# A nanobody against NAD(P)H-hydrate epimerase

An arginine stood on a loop of the target, a bacterial NAD(P)H-hydrate epimerase, with two histidines and a pair of glutamates close by in the chain. All structures and binding outcomes described here were predicted by computer, and none was measured at the bench.

Target sequence: MGYLLADWIKVPTITTDQMREVDRLMIEEFNVQLLQMMENAGRNLAELARRLLGGSVGGRLISIGIGKGNNGGGGQVAARHLSNWGATVMLLAESDSFSGTPEEQWKILQQLPIESRFGDSVSDTFEEHRPHLVIDAVIGYGLTGSPSGWSAHIIECINQLDCPTLALDLPSGLDGTTGETHEPCVKATSTLTLALPKIGLISKHAQKVTGTLYLADISVPPALYEKLGIPAKPIFVRDTIIKLEPIEAK

Starting nanobody: QVQLVESGGGMVQPGGSLRLSCAASGFTSNSFRSSWVRRAPGKGPEWVSDISGSGRYTWYADSVKGRFTISRDNAKNTLYLQMNSLKPEDTALYYCARADMKDGRLQDHWGQGTQVTVSS

A model of the two together, with the target as the first chain:
């Protein structure tokens, strides 16, 4: 089992299959719903963005790339919080068609002063408006193969923008289990992974694209990890966001 | 330590051209944005232009669009501002600025500036 360091403790890593099982147990056995977990993920994502910008988001332009799935839903939650805190938020999506929990987040955003751009407009949007921070909420631990279509398009645009970039869960294009960087893959300045860090993040390939690695609390009980045979120590003792360091970096 | 050094300023007649340079050292190779800002006599700072870290995207204030061109040479870690069709209103101390990540936060760094004077 691979580990990362948070201050004085070892934090275990998990595979993407294990993370799917964590999500299933949260909902089916611990009765913590997806909406609750997504809110925690998105709130911590917004908080980290605010910290990276110096503790305030007023007068800042933040662009958020949102995929169709739950990773994009987390990005939508972050957009709401950042907008409420005074940021100018620009959403970048393939289309305005969402389903499930991400659709519920989208409905909320339609009531807020948040601009959206769709489809092939990503490059034009960046030409018109330079963001102070980009959030990558395109693809999380559910990556299957290389990004394609619109997902590949926005990843390439983000990389060419060379703006401070914060990835939710994993840089889009990184395999959370193997650590393989697919083409294209976001080159993030920082990454906020969720619950427990995915084992792919400890690879040397992954370190080139993750930047500074953080872990966010989504309220997974230690008892859940014990059911999976994962060592369960309190991690989020002092903060809901912790910085992770590699072990045995010489 | 991080350092930015501007050069290339001087006196020029209206309609003339100058090319400003900004040499950077001590920064990480992943600079996130670079900017030119100017301060005219008796006025506050005025944003002039930004360029993305790769150089793919450039942005200009309306007052300089079509006359000024920002560029960078990442191999030399140097930022440029080509200024054409200069006007007396362009007279200012020109600074370069570069963002960096320090202590988990974005910080802007500034040079000492180079003077551009446009007069008959």
């Amino acid at each position: 089992m691979g580990y990362l360091l948070a201050d004085w403790i070892k934090v275990p890593t998990i595979t993407t299959d294990q993370m799917r099982e964590v999500d299933r147990l949260m909902i089916e056995e611990f009765n913590v719903q997806l909406l609750q977990m997504m809110e925690n993920a998105g709130r911590n994502l917004a908080e980290l963005a605010r910290r990276l910008l110096g503790g305030s988001v007023g007068g800042r332009l933040i662009s958020i790339g949102i995929g169709k799935g739950n990773n994009g839903g987390g990005g939508q939650v972050a957009a709401r919080h950042l907008s409420n805190w005074g940021a100018t938020v620009m959403l970048l999506a393939e289309s305005d068609s969402f389903s499930g929990t991400p659709e519920e987040q989208w409905k909320i955003l339609q009531q807020l002063p948040i601009e959206s751009r769709f489809g092939d407009s990503v490059s034009d949007t960046f030409e018109e408006h330079r963001p102070h921070l980009v959030i990558d909420a395109v693809i999380g631990y559910g990556l299957t193969g290389s990004p394609s279509g619109w997902s590949a398009h926005i990843i390439e645009c983000i990389n060419q923008l060379d703006c401070p970039t914060l990835a939710l869960d994993l840089p889009s294009g990184l395999d959370g289990t193997t650590g393989e960087t697919h083409e294209p893959c976001v080159k993030a300045t920082s990454t906020l992974t969720l619950a427990l860090p995915k084992i792919g993040l400890i690879s040397k390939h992954a370190q080139k694209v993750t930047g500074t690695l953080y872990l966010a609390d989504i309220s997974v009980p230690p008892a859940l990890y014990e059911k999976l045979g994962i060592p369960a120590k309190p991690i989020f003792v002092r903060d809901t966001i912790i910085k992770l360091e590699p072990i045995e970096a010489k | 330590q991080v350092q930015l050094v501007e050069s290339g300023g001087g006196m020029v007649q209206p309609g003339g051209s100058l090319r400003l340079s900004c040499a950077a050292s001590g920064f990480t190779s992943n600079s996130f944005r670079s900017s030119w800002v100017r301060r005219a006599p008796g006025k506050g700072p005025e944003w002039v232009s930004d360029i993305s870290g790769s150089g793919r995207y450039t942005w200009y204030a309306d007052s300089v669009k079509g006359r000024f061109t920002i560029s960078r040479d990442n191999a030399k870690n140097t930022l440029y501002l080509q200024m054409n069709s200069l006007k007396p209103e362009d007279t200012a101390l020109y600074y370069c600025a570069r963002a960096d990540m320090k202590d988990g936060r974005l910080q802007d760094h500034w040079g000492q500036g180079t003077q551009v004077t446009v007069s008959s």

Each mutant was made from the template, meaning the best design at that point. Residues were numbered sequentially along each chain, without an antibody numbering scheme.

## The binding loops

The first mutant had aspartate in place of Arg56, in the binder's CDR2. The starting design could not be placed reliably on the target, so the arginine had no known partners. The change lowered predicted affinity. The pose remained uncertain, leaving no contacts to explain the cost of reversing the charge.

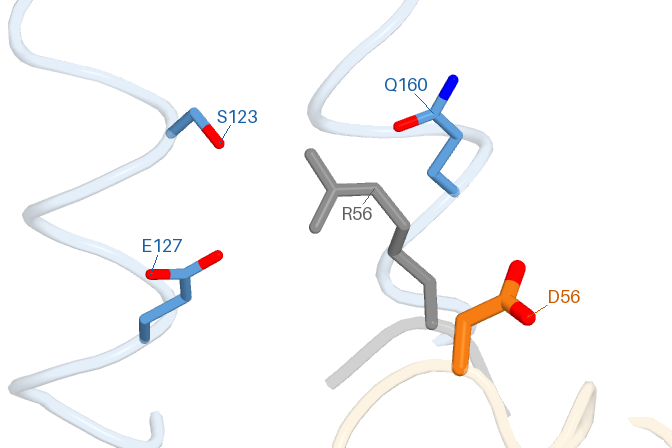
Aspartate (orange) in place of binder Arg56 (gray), with target Ser123, Glu127 and Gln160 in blue. Dashes in these pictures mark polar contacts in a single prediction; a bond that most other predictions lack is treated as absent in the text.

Glutamine in place of Ser52, another CDR2 residue without known partners, weakened modelled binding. The longer polar side chain brought no dependable pose, and the cause stayed unclear.

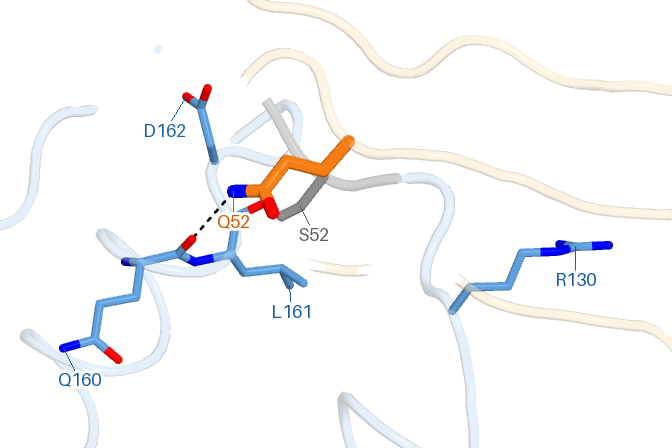
Glutamine in place of binder Ser52, with target Arg130, Gln160, Leu161 and Asp162.

The next mutant combined leucine in place of Arg33 in CDR1 with histidine in place of Arg105 and aspartate in place of Leu106 in CDR3. None of the old residues had assignable contacts. This form was predicted to grip the target less tightly. It too lacked a settled pose, and no single change could be blamed.

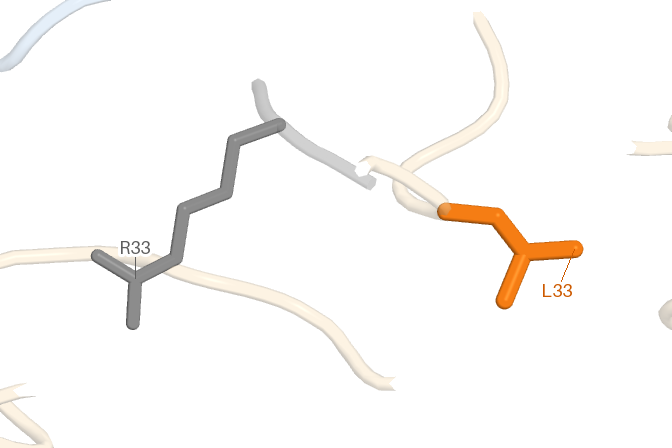
Leucine in place of binder Arg33, with the old binder laid onto the new pose.

## CDR3 and its neighbouring loops

Glutamate in place of Ala99 put a longer, acidic side chain at the start of CDR3, where the alanine's contacts were unknown. The prediction marked this mutant as strongly affinity-enhancing, and it became the template. The binder now took a well-defined position, with Glu99 lying against target Pro164. Glutamate's extra methylene groups may have reached a proline ring that alanine could not.

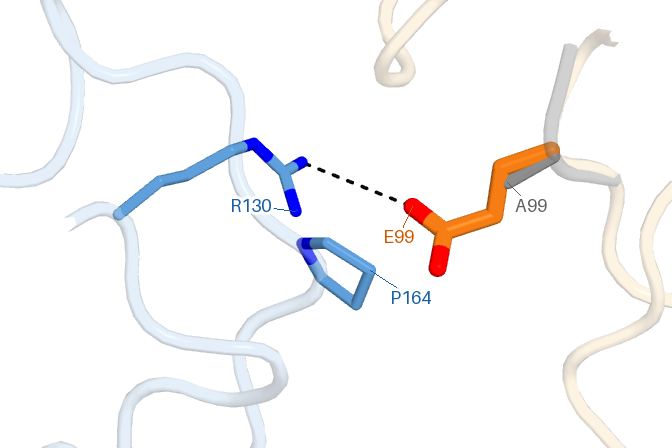
Glutamate in place of binder Ala99, with target Arg130 and Pro164.

Alanine in place of Glu99 was then combined with threonine in place of Arg105 and tyrosine in place of Asp108. Glu99 had rested on target Pro164, Arg105 had grazed target Arg51, Leu52 and Gly54, and Asp108 had made no lasting contact. Predicted engagement of the target waned sharply, and the defined pose was lost. Removing the glutamate was the likeliest cause, given the preceding mutant, although the other changes may have contributed.

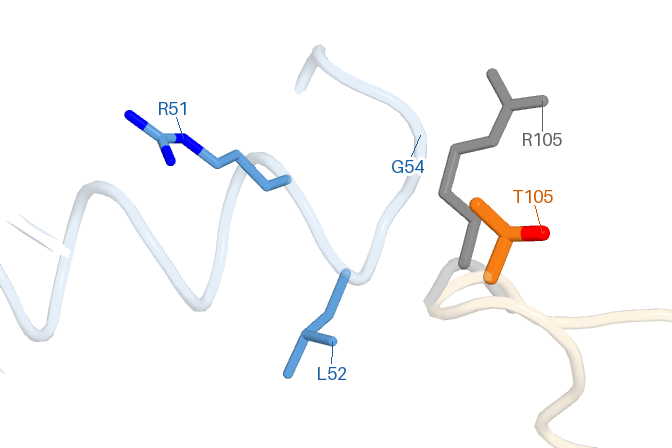
Threonine in place of binder Arg105, with target Arg51, Leu52 and Gly54.

Another mutant altered all three loops, with proline in place of Phe32, arginine in place of Gly53 and tyrosine in place of Gly104. Phe32 had covered target Pro164 and Thr189. Gly53 had just reached target Asp162, and Gly104 had brushed target Arg51, Leu52 and Tyr214. The template remained by far the better predicted binder. The mutant had no reliable placement, which could have reflected the lost aromatic ring, crowding where the glycines had been, or both.

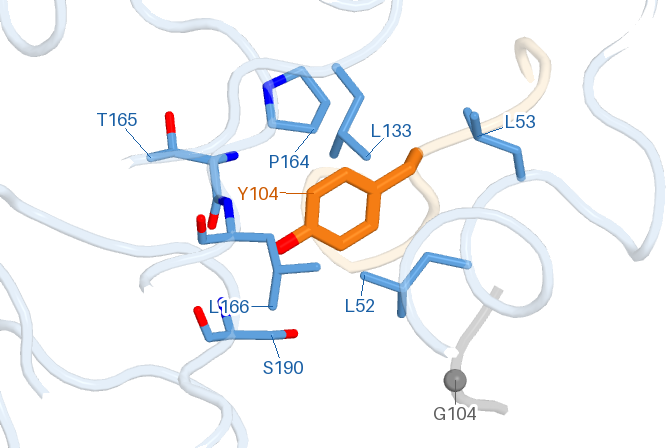
Tyrosine in place of binder Gly104, laid onto the earlier pose, with target residues including Leu52, Leu53, Leu133 and Pro164.

## CDR2 beside target Asp162

Leucine in place of binder Gly53 was tried alone, at the position that had only skimmed target Asp162. The change raised predicted affinity and was carried forward. The leucine packed against Asp162, while binder Glu99 lost its packing on target Pro164. An uncharged side chain probably supplied contact surface that glycine lacked, enough to outweigh that loss.

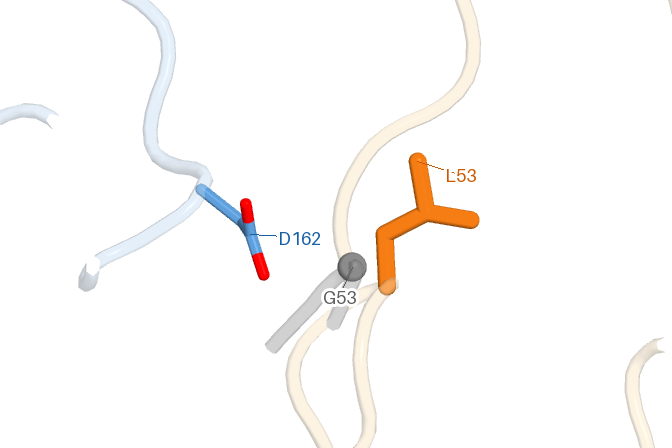
Leucine in place of binder Gly53, with target Asp162.

## CDR3 beside target Leu52

Serine in place of Arg33, alanine in place of Gly104 and valine in place of Leu106 came together. Arg33 had leaned on target Arg130 despite their shared positive charge, and Gly104 had lightly touched target Arg51, Leu52 and Tyr214. Leu106 had packed against target Pro164 and formed a main-chain hydrogen bond with the backbone of target Leu52. The changes greatly weakened modelled binding, and no trustworthy pose remained. Any relief of charge repulsion was apparently outweighed, perhaps by lost packing or a disturbed CDR3 shape.

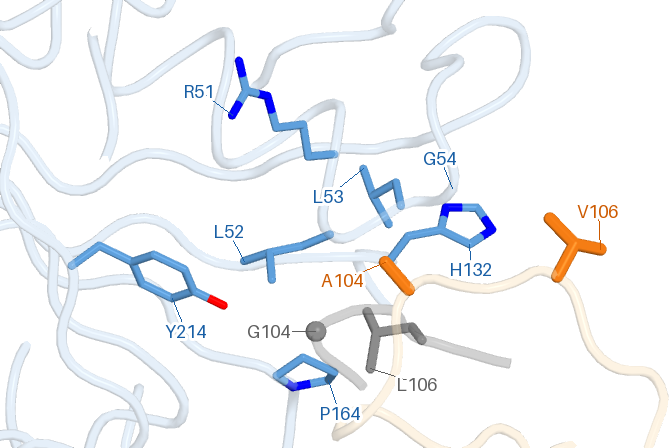
Valine in place of binder Leu106 and alanine in place of Gly104, laid onto the earlier pose, with target residues including Arg51, Leu52, Pro164 and Tyr214.

Glutamine in place of Gly104 altered only the glycine that brushed target Arg51, Leu52 and Tyr214. This form was expected to hold the target less tightly. The glutamine made a hydrogen bond to target Tyr214 and lay against target Lys243, but binder Met101 lost its packing on target Leu52. The new contacts seemingly did not repay the cost of fitting a side chain into the loop.

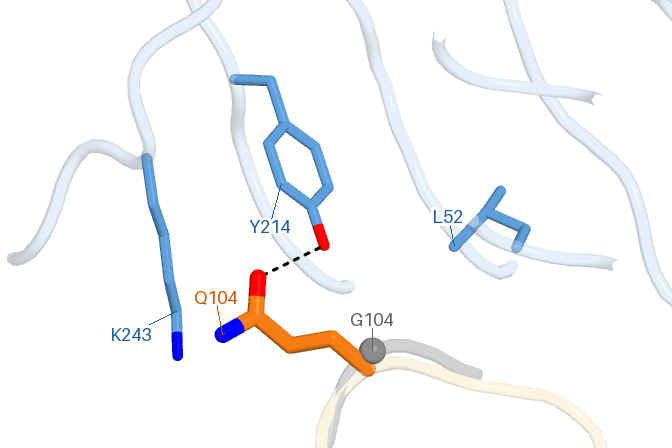
Glutamine in place of binder Gly104, with target Leu52, Tyr214 and Lys243.

Proline in place of Gly104 put a rigid ring at the same point of light contact. The prediction classed this mutant as strongly affinity-lowering, and its position on the target became uncertain. Glycine allows backbone angles that other residues disfavour, proline above all. A need for that freedom would fit the losses in every mutant that replaced Gly104.

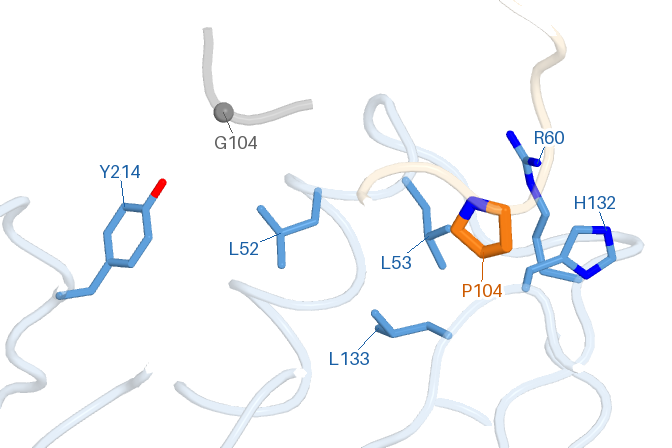
Proline in place of binder Gly104, laid onto the earlier pose, with target residues including Leu52, Leu53, His132 and Tyr214.

## The target helices and the Arg130 loop

Lysine in place of Tyr57 exchanged a CDR2 ring that had lain across target Phe126, Glu127 and Leu161 for a flexible, positive side chain. Computed engagement of the target waned. The lysine formed a salt bridge with Glu127 and packed against target Gln160 and Leu161, and binder Ser52 gained contact with target Asp162. Packing on Phe126 was gone, however, suggesting that the ion pair was worth less than a broad ring on this partly hydrophobic patch.

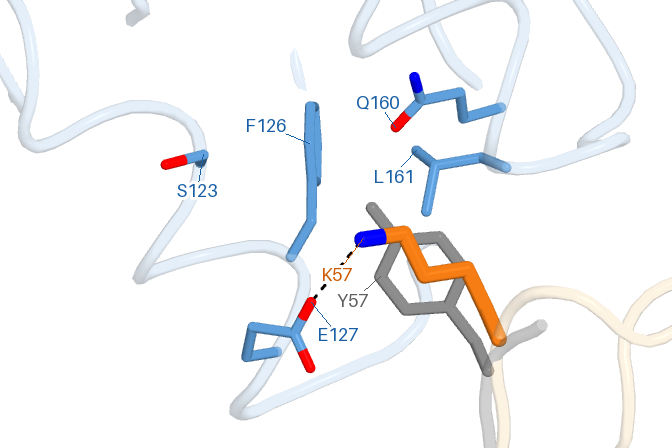
Lysine in place of binder Tyr57, with target Ser123, Phe126, Glu127, Gln160 and Leu161.

The next mutant had tyrosine in place of Arg56, threonine in place of Arg105 and isoleucine in place of Leu106. Arg56 had hydrogen-bonded to and packed against target Gln160, Arg105 had grazed target Arg51 and Leu52, and Leu106 had held the backbone of target Leu52 while resting on Pro164. The template was outperformed as a predicted binder, and this mutant replaced it.

Tyr56 kept the packing on Gln160 without the hydrogen bond, and Thr105 made only glancing contact. Ile106 preserved both of the leucine's interactions and also packed against target Leu52. Binder Met101 lost its packing there, while Glu99 returned to target Pro164. A closer hydrophobic fit may have helped, but none of the three changes was tested alone.

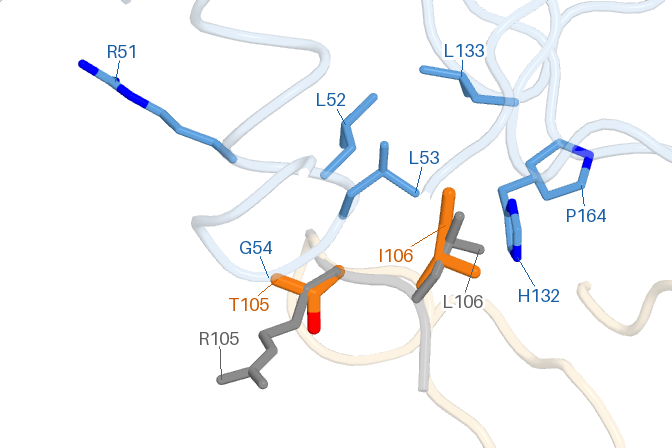
Isoleucine in place of binder Leu106 and threonine in place of Arg105, with target residues including Arg51, Leu52, Gly54 and Pro164.

On this template, arginine in place of Tyr57 removed a ring that had touched target Phe126, Glu127, Gln160 and Leu161. The change greatly lowered predicted affinity. The arginine packed only against Leu161, and binder Trp59 lost its hydrogen bond to the backbone of Glu127. As with lysine, a long cation appeared to be a poor substitute for the aromatic ring, even beside a glutamate.

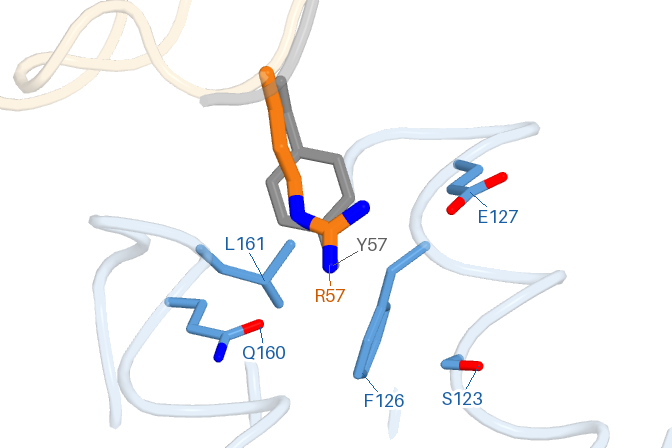
Arginine in place of binder Tyr57, with target Ser123, Phe126, Glu127, Gln160 and Leu161.

Tyrosine in place of Glu99 altered a residue that by then formed a salt bridge with target Arg130 as well as resting on Pro164. The change weakened modelled binding by a wide margin. The tyrosine still met Pro164, and it packed against target His132 and hydrogen-bonded to its backbone, but the salt bridge was gone.

Nearby contacts shifted too. Binder Arg33 left Arg130 and bonded to the backbone of target Pro131, binder Trp47 and Asp50 came against Arg130, and binder Trp59 lost its packing on target His129. The glutamate had probably helped offset the neighbouring positive charges of binder Arg33 and target Arg130, which neither tyrosine nor alanine could do.

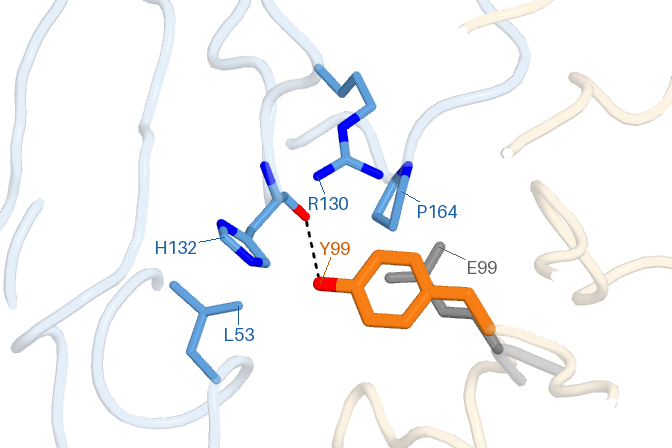
Tyrosine in place of binder Glu99, with target Leu53, Arg130, His132 and Pro164.

## The whole interface

The best design carried glutamate in place of Ala99, leucine in place of Gly53, tyrosine in place of Arg56, threonine in place of Arg105 and isoleucine in place of Leu106. It was predicted to bind far better than the starting nanobody, with a confidently modelled interface.

Final sequence: QVQLVESGGGMVQPGGSLRLSCAASGFTSNSFRSSWVRRAPGKGPEWVSDISLSGYYTWYADSVKGRFTISRDNAKNTLYLQMNSLKPEDTALYYCAREDMKDGTIQDHWGQGTQVTVSS

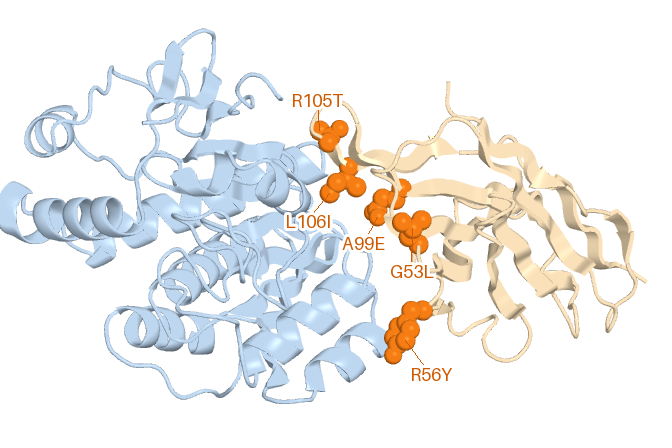
The final complex, with the target pale blue, the binder pale orange and side chains that differ from the start as orange spheres.

The predictions favored an acidic side chain at binder position 99, within reach of target Arg130, and hydrophobic packing around target Pro164 from binder Phe32 and Ile106, the latter also bonding to the backbone of target Leu52. In CDR2 they favored an aromatic ring at 57 over target Phe126 and Leu161, and leucine at 53 against target Asp162. Binder Tyr56 rested on target Gln160. Binder Ser54 hydrogen-bonded to Asp162, and Trp59 to the backbone of target Phe126 and Glu127, although neither of those two binder residues was varied.

The predictions disfavored long positive side chains at 57, loss of the acid at 99 and replacement of the glycine at 104. At all three binder positions, a mutant gained a hydrogen bond or salt bridge and was still predicted to bind less well, so a new polar contact had to be weighed against what it displaced.